The target was a transcriptional activator from Streptosporangiaceae, or possibly one domain of it. The site was a mostly helical surface that mixed hydrophobic and charged side chains, and the binder was an antibody Fv.

Target sequence: MLTEADEAARHAPNLALGYGHVPIYKMGVSIVLGDAGTAIDHAKEVVPNQIPTLERRGSYYTGIAEAYTLWGKTDRAVRALLIAEKIAPSEVRRSGTRQVITELLHRDPHSKLSGLRGLARRVGVTL

Starting design: VH: QVQLVQSGAEVKKPGASVKVSCKAFGYTSTFQAMHWVRQAPGQGLEWVGWIITYRGIINYAQKFQGRVTMTRDTSISTAYMELSRLRSDDTAVYYCARGGRENSVMAIWGQGTMVTVSS VL: DIQMTQSPSSVSASVGDRVTIACRASESIDDELNWYQQRPGKAPQLLIYAASTLESGVPSRFSGSGSGTDFTLTINSLQPEDFATYYCQQGYRPRSTFGGGTKLEIK

Predicted starting complex, target first:
């Protein structure tokens, strides 16, 4: 599992990527392996304010939201999405993030996840 | 109000393969895992593996590596488990079970499929 | 993989009794411990998840406790329908594992 992550990292074309590239890549691999807990552990190795671009910082938070959605920690997923929206609104409009928002809406039939419905409206996600 | 309905009982000879289906009725999500769990007669529950449509995530228990294949057809909401090179000790009821709020929690179970491997 | 050890393997009890079933993990699984009930000839059913949270529709006579490595399922005031086999299962790591089961029989 981690051997595949190491091999994929060797083939990454963006070698001068700056702060946080390796742990963020490992977070993504852990998500693909279904290991949300390890994905969050990798995310914790990063100080978000040191990530060099707003786009990458936004996608770091959408990755966290993805991991928490797979894990089932829906309140944490929504909080991460709201942070991502504030930092990089275009990142929450991407199709992958819209899938996460749709899933969270299905898991919140009683509208208990604060901020989710407003976010969904702003990005155009309806059930 | 999801229901899981599995294919019917199978009788197989040693060395053959079996493919069990599990059809989900009601809302299905690409983020939710489908687990496969087996139970030999008079024995306990044994996790075989899981598949999650989202990102094509698959994990098998170590003892089944190389003999089990889990697939799905999202167009008909059906998951499959194929077990090859069957042995008499593969005789068991095979259950599918779907994740709930958390994928590791098997909230909804199919009725089970008896697979008998006779020597 | 994380080994789950259940005890006892069987217990005899009477209607109205209080029964406690133990489950131990070979390493910490935080609160990611689930309990299932299986009546003879039936599929398992979820009783408790996250160590102590009752699944919807489960009677309040069932309760779960524990964290880390040591967990218990308690059934207060046993009813005839509670005579079944109970399994714990860890959901902390992929490659989930079950305990060996505890058969609860009528005395």
């Amino acid at each position: 599992m981690l051997t595949e992550a190491d091999e994929a990292a060797r083939h990454a074309p963006n070698l001068a990527l700056g702060y946080g590239h390796v742990p963020i890549y490992k977070m993504g691999v852990s998500i693909v392996l279904g290991d949300a807990g390890t994905a969050i552990d990798h995310a914790k190795e990063v100080v978000p304010n040191q990530i060099p671009t707003l786009e990458r910082r936004g996608s770091y938070y959408t990755g966290i939201a993805e991991a928490y959605t797979l894990w089932g920690k829906t309140d944490r997923a929504v909080r991460a999405l709201l942070i991502a929206e504030k930092i990089a609104p275009s990142e929450v409009r991407r199709s992958g993030t819209r899938q996460v928002i749709t899933e969270l809406l299905h898991r919140d039939p009683h509208s208990k996840l604060s901020g989710l419905r407003g976010l969904a409206r702003r990005v155009g996600v309806t059930l | 109000q999801v229901q899981l309905v599995q294919s019917g009982a199978e009788v197989k000879k040693p060395g053959a393969s079996v493919k069990v289906s599990c059809k989900a009725f009601g809302y299905t999500s690409t983020f939710q895992a489908m687990h496969w769990v087996r139970q030999a007669p008079g024995q306990g529950l044994e996790w075989v593996g899981w598949i999650i449509t989202y990102r094509g995530i698959i994990n098998y228990a170590q003892k089944f590596q190389g003999r089990v294949t889990m697939t799905r057809d999202t167009s008909i909401s059906t998951a499959y488990m194929e077990l090859s090179r069957l042995r008499s000790d593969d005789t068991a009821v095979y259950y599918c079970a779907r994740g709930g709020r958390e994928n590791s929690v098997m909230a909804i179970w199919g009725q089970g499929t008896m697979v008998t491997v006779s020597s | 993989d994380i080994q789950m050890t259940q005890s006892p393997s069987s217990v005899s009890a009477s209607v109205g009794d209080r029964v406690t079933i133990a489950c131990r993990a070979s390493e910490s699984i935080d609160d990611e411990l689930n309990w299932y009930q299986q009546r003879p000839g039936k599929a398992p059913q979820l009783l408790i998840y996250a160590a102590s949270t009752l699944e919807s529709g489960v009677p309040s006579r069932f309760s779960g406790s524990g964290s880390g490595t040591d967990f218990t399922l308690t059934i207060n005031s046993l009813q005839p329908e509670d005579f079944a086999t109970y399994y714990c299962q860890q959901g902390y790591r992929p490659r989930s594992t079950f305990g060996g089961g505890t058969k609860l029989e009528i005395k």

Residues are numbered sequentially along each chain, not by an antibody scheme. The site took in parts of three target stretches, I31 to D41, E66 to K73 and Q99 to R107, with loops at G34–D35 and G72–K73.

All structures and binding effects described here were computed predictions, not measurements. Each round made one change to the best design so far and was judged against that design, and only changes described as kept were carried forward.

## Round 1: heavy-chain S29W

Heavy-chain S29W reduced predicted binding. The serine, in CDR-H1, had hydrogen-bonded to target E103, whereas the tryptophan found no lasting contact, and heavy-chain Y27 came away from target H106. New light-chain contacts with target W71 and D41 apparently did not make up for these losses.

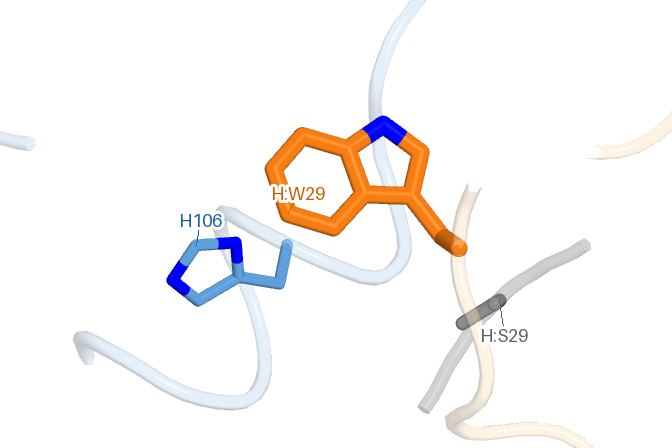
Heavy-chain S29W near target H106, with the old binder overlaid on the new pose, the old side chain gray, the new one orange and the target blue. Here and below, any dashes link polar atoms that lie close in one sampled model; the description keeps to bonds found in a majority of the models.

## Round 2: heavy-chain F31Y

Predicted affinity fell with heavy-chain F31Y. This CDR-H1 phenylalanine had rested against target T69, L70, Q99, V100 and E103, of which tyrosine retained only T69 and E103. The added hydroxyl probably fitted poorly in this partly hydrophobic patch.

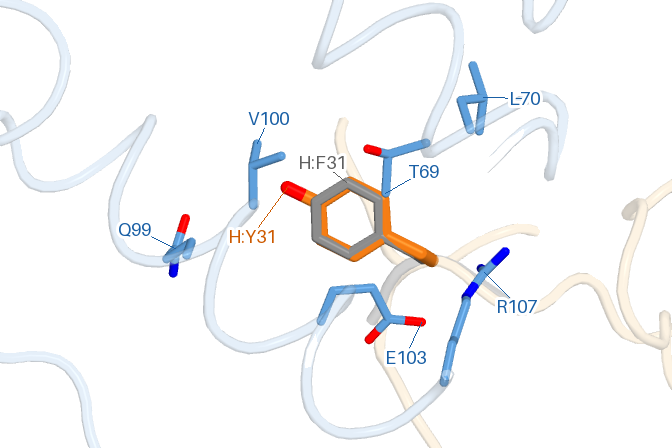
Heavy-chain F31Y among target T69, L70, Q99, V100 and E103.

## Round 3: heavy-chain F31R

Heavy-chain F31R was predicted to bind far more weakly. The variant could not be placed reliably on the target, so its contacts were unknown. A flexible, charged side chain was plausibly a poor substitute for a ring lying against target L70 and V100.

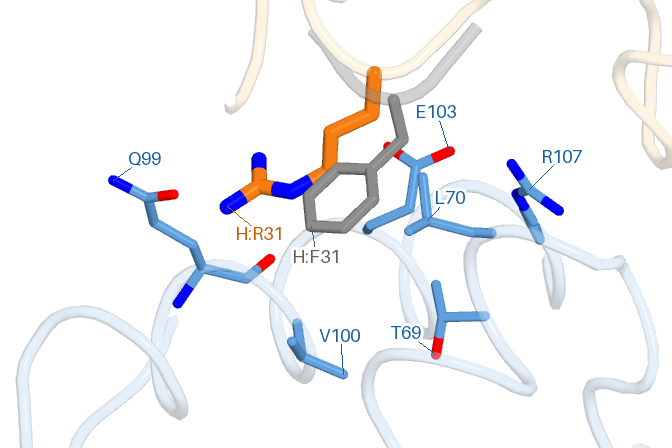
Heavy-chain F31R overlaid on the earlier design's pose, beside target T69, L70, V100 and E103.

## Round 4: heavy-chain N103H

In CDR-H3, heavy-chain N103H was expected to hurt binding. Histidine preserved the asparagine's hydrogen bond to the backbone of target L70, and light-chain E32 gained one to target W71. The contacts did not explain the decline.

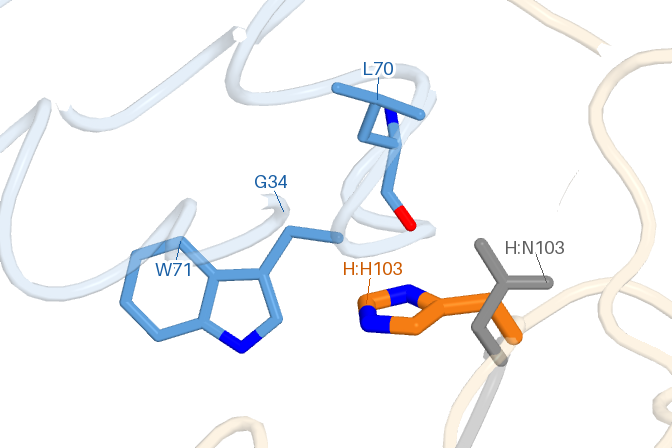
Heavy-chain N103H with target G34, L70 and W71.

## Round 5: light-chain Y92K

Light-chain Y92K improved predicted binding and was kept. The CDR-L3 tyrosine had made no stable contact, while the lysine brushed target D35, G37 and D41. Although the touch was light, a positive charge near two aspartates may have added electrostatic attraction.

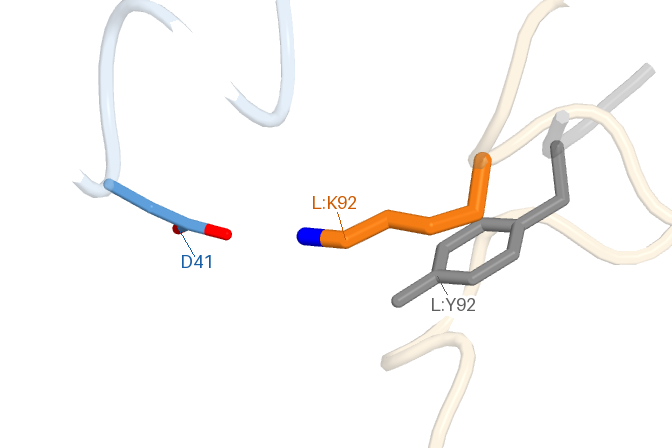
Light-chain Y92K beside target D41.

## Round 6: heavy-chain N103M

Heavy-chain N103M was predicted to be harmful. The asparagine had hydrogen-bonded to the backbone of target L70 and, through its own backbone, to that of W71. Methionine merely leaned on L70, suggesting that hydrophobic contact could not replace those bonds.

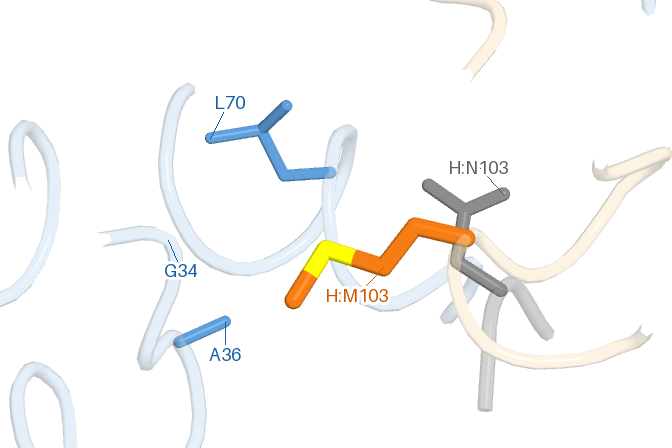
Heavy-chain N103M with target G34, A36 and L70.

## Round 7: heavy-chain R101L

Predicted binding was essentially unchanged by heavy-chain R101L, so arginine stayed. In this model the CDR-H3 arginine only grazed target W71, G72 and R107. Leucine lay against G72 and bonded to R107 through its own backbone, so the positive charge seemed dispensable.

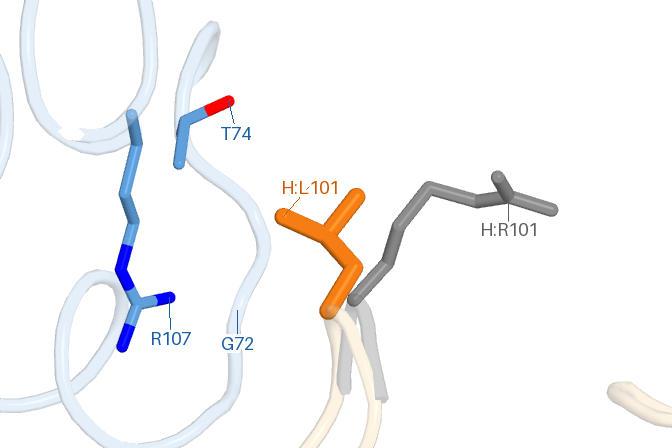
Heavy-chain R101L near target G72, T74 and R107.

## Round 8: heavy-chain S104F

With heavy-chain S104F, predicted affinity rose, and the change was kept. The CDR-H3 serine had no persistent partner, and the phenylalanine only just reached target G34, while light-chain R93 lost a salt bridge to target D35. The ring may have filled spare space, but the contacts offered no clear explanation.

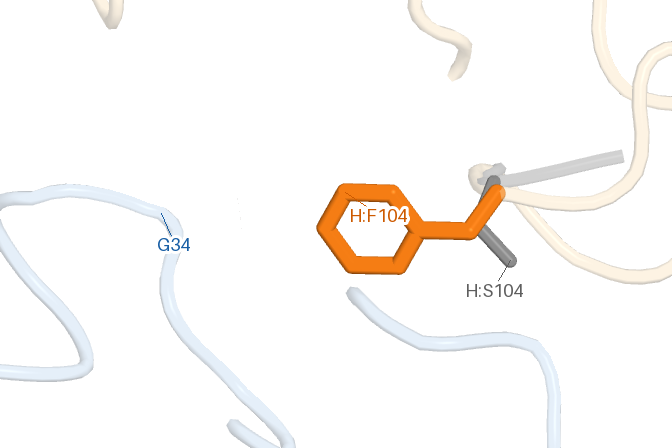
Heavy-chain S104F beside target G34.

## Round 9: light-chain E32D

Light-chain E32D, in CDR-L1, was predicted to bind more weakly. Both acids formed a salt bridge with target K73, but only glutamate also lay against target W71. Aspartate is one methylene shorter and probably lacked the reach to do both.

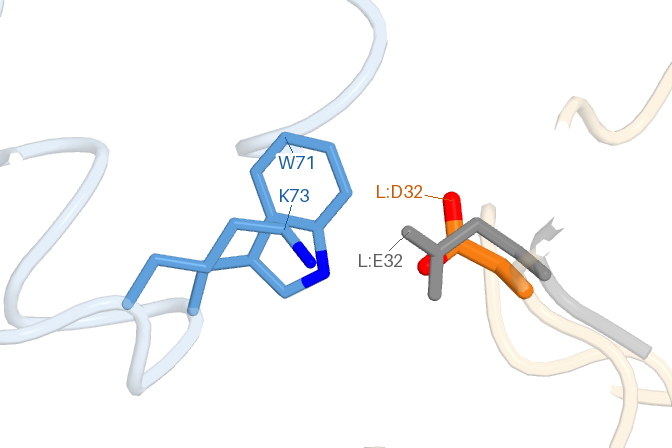
Light-chain E32D with target W71 and K73.

## Round 10: heavy-chain R101Y

Heavy-chain R101Y lowered predicted affinity. In the best design so far, the arginine's backbone hydrogen-bonded to target R107, and tyrosine traded this bond for packing against the same residue. Since the tolerated leucine had made the bond, backbone placement may have mattered more than side-chain contact.

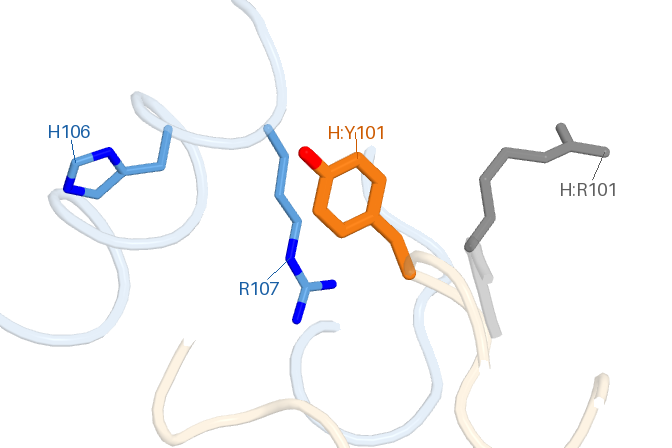
Heavy-chain R101Y near target H106 and R107.

## Round 11: heavy-chain E102R

The CDR-H3 charge reversal, heavy-chain E102R, was expected to hurt. Contact with target G72 survived, but the salt bridge to target K73 gave way to two neighbouring positive charges. Repulsion was the likely cause, perhaps compounded by the loss of the backbone bond between heavy-chain N103 and target W71.

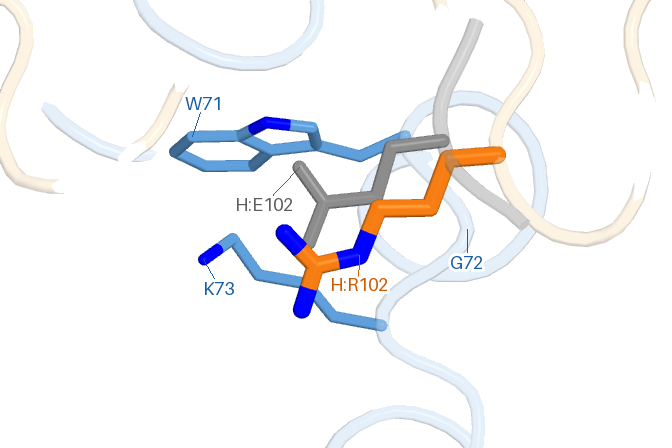
Heavy-chain E102R with target W71, G72 and K73.

## Round 12: heavy-chain Q32W

Predicted binding was reduced by heavy-chain Q32W in CDR-H1. Glutamine and tryptophan alike only skimmed target R107. Heavy-chain F31 gained a backbone hydrogen bond to R107, but other heavy-chain contacts with target V32, L33 and H106 disappeared, hinting that the bulk disturbed the wider fit.

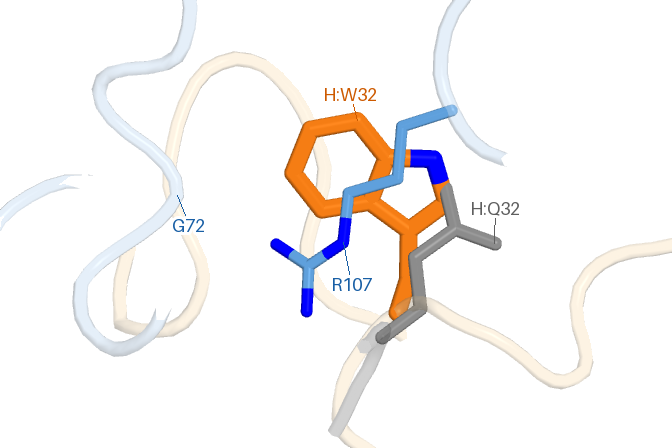
Heavy-chain Q32W near target G72 and R107, with the old binder overlaid on the new pose.

## Round 13: heavy-chain I57N

Heavy-chain I57N was predicted to be harmful. The CDR-H2 isoleucine had sat against target L33, G34 and L70. Asparagine retained the G34 contact and hydrogen-bonded to the backbone of target I31 and V32. Those bonds may not have repaid the cost of stripping water from a polar amide.

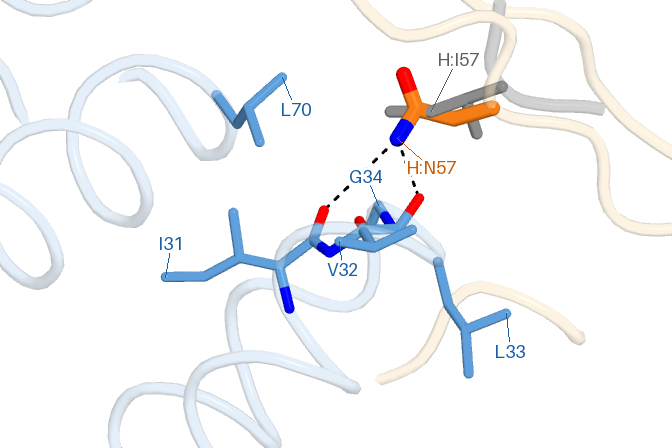
Heavy-chain I57N among target I31, V32, L33, G34 and L70.

## Round 14: heavy-chain I57A

Heavy-chain I57A was predicted to be harmless but no better, so isoleucine stayed. Of the isoleucine's three target partners, alanine touched only L33. Meanwhile heavy-chain W50 met target G34, and heavy-chain F104 met target A36 and W71, which possibly compensated for the smaller side chain.

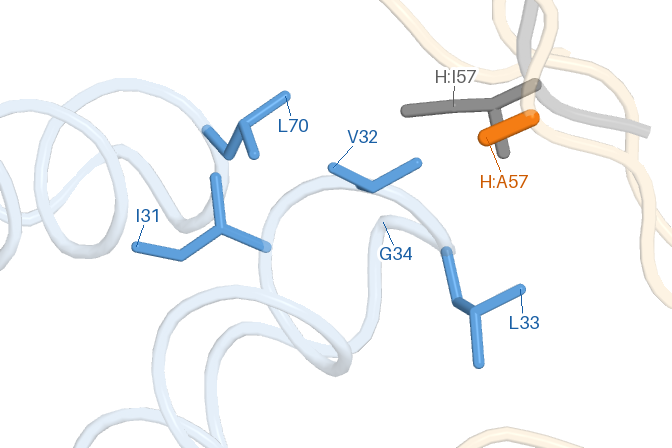
Heavy-chain I57A among target I31, V32, L33, G34 and L70.

## Round 15: light-chain P94A

Light-chain P94A was predicted to bind more tightly and was kept. Both CDR-L3 residues rested on target D35, but alanine added a backbone hydrogen bond to it. Proline lacks a backbone NH, so supplying that donor probably helped. Heavy-chain packing also shifted, gaining contacts with target G34 and W71 and losing others with V32, L70 and G72.

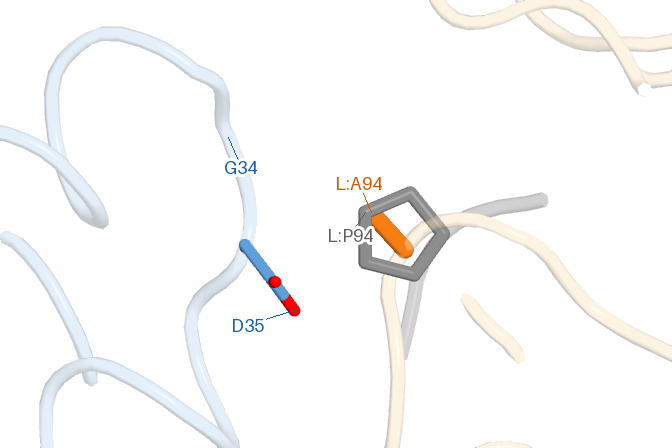
Light-chain P94A beside target G34 and D35.

## Round 16: heavy-chain N103F

Predicted affinity fell with heavy-chain N103F. The phenylalanine pressed against target L70 and W71 and preserved the backbone bond with W71, but lost the asparagine's hydrogen bond to the L70 backbone. As with methionine, nonpolar contact seemed a poor exchange.

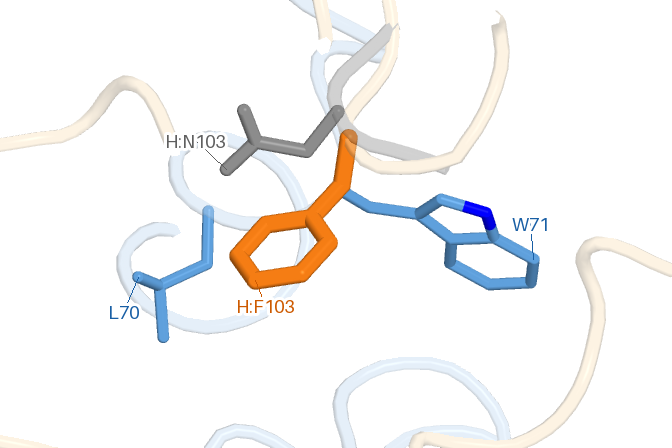
Heavy-chain N103F with target L70 and W71.

## Round 17: light-chain R93K

Light-chain R93K left predicted binding about the same and was not kept. Lysine reproduced the CDR-L3 arginine's hydrogen bond to target T38 and its salt bridge with target D41, suggesting that either positive side chain served.

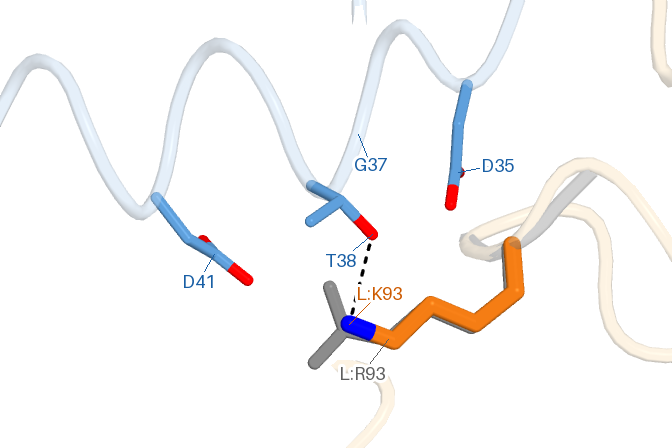
Light-chain R93K near target D35, G37, T38 and D41.

## The best design

The best design combined heavy-chain S104F with light-chain Y92K/P94A. Its predicted binding was greatly improved over the start, and its interface was modelled with confidence. In this model, light-chain K92 formed a salt bridge with target D41 and touched target G37 and W71, while heavy-chain F104 also lay against W71.

Final sequence: VH: QVQLVQSGAEVKKPGASVKVSCKAFGYTSTFQAMHWVRQAPGQGLEWVGWIITYRGIINYAQKFQGRVTMTRDTSISTAYMELSRLRSDDTAVYYCARGGRENFVMAIWGQGTMVTVSS VL: DIQMTQSPSSVSASVGDRVTIACRASESIDDELNWYQQRPGKAPQLLIYAASTLESGVPSRFSGSGSGTDFTLTINSLQPEDFATYYCQQGKRARSTFGGGTKLEIK

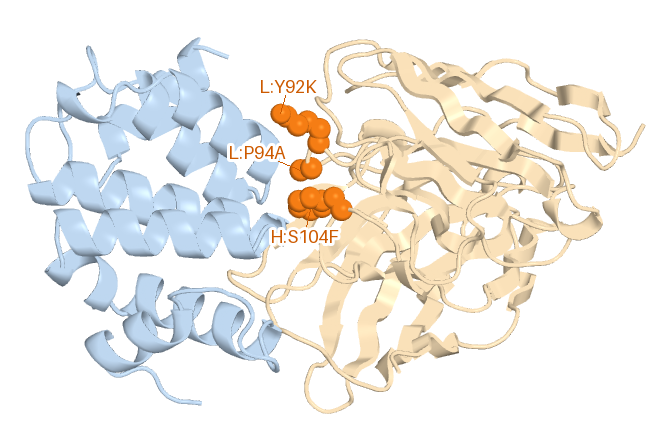
The whole final complex, with the target pale blue, the binder pale orange and the side chains that differ from the start as orange spheres.

## What this target wants

On the heavy chain, the predictions favored phenylalanine at 31 against target T69 and L70, serine at 29 for target E103, and phenylalanine at 104 near target W71. At 103, asparagine bonded to the target backbone and outperformed every replacement tried. Position 57 accepted isoleucine or alanine, and 101 accepted arginine or leucine. Heavy-chain Y54 and R55 engaged target E66, and heavy-chain N59 the backbone of target L33, but these were never varied.

The predictions also favored complementary charges: glutamates at heavy-chain 102 and light-chain 32 for target K73, and positive side chains at light-chain 92 and 93 for target D41. Light-chain 94 did better with a backbone NH available to target D35.

They disfavored tryptophan at heavy-chain 29 or 32, tyrosine at 101, asparagine at 57, arginine at 102, and a hydroxyl or especially a positive charge at 31, as well as a shorter acid at light-chain 32.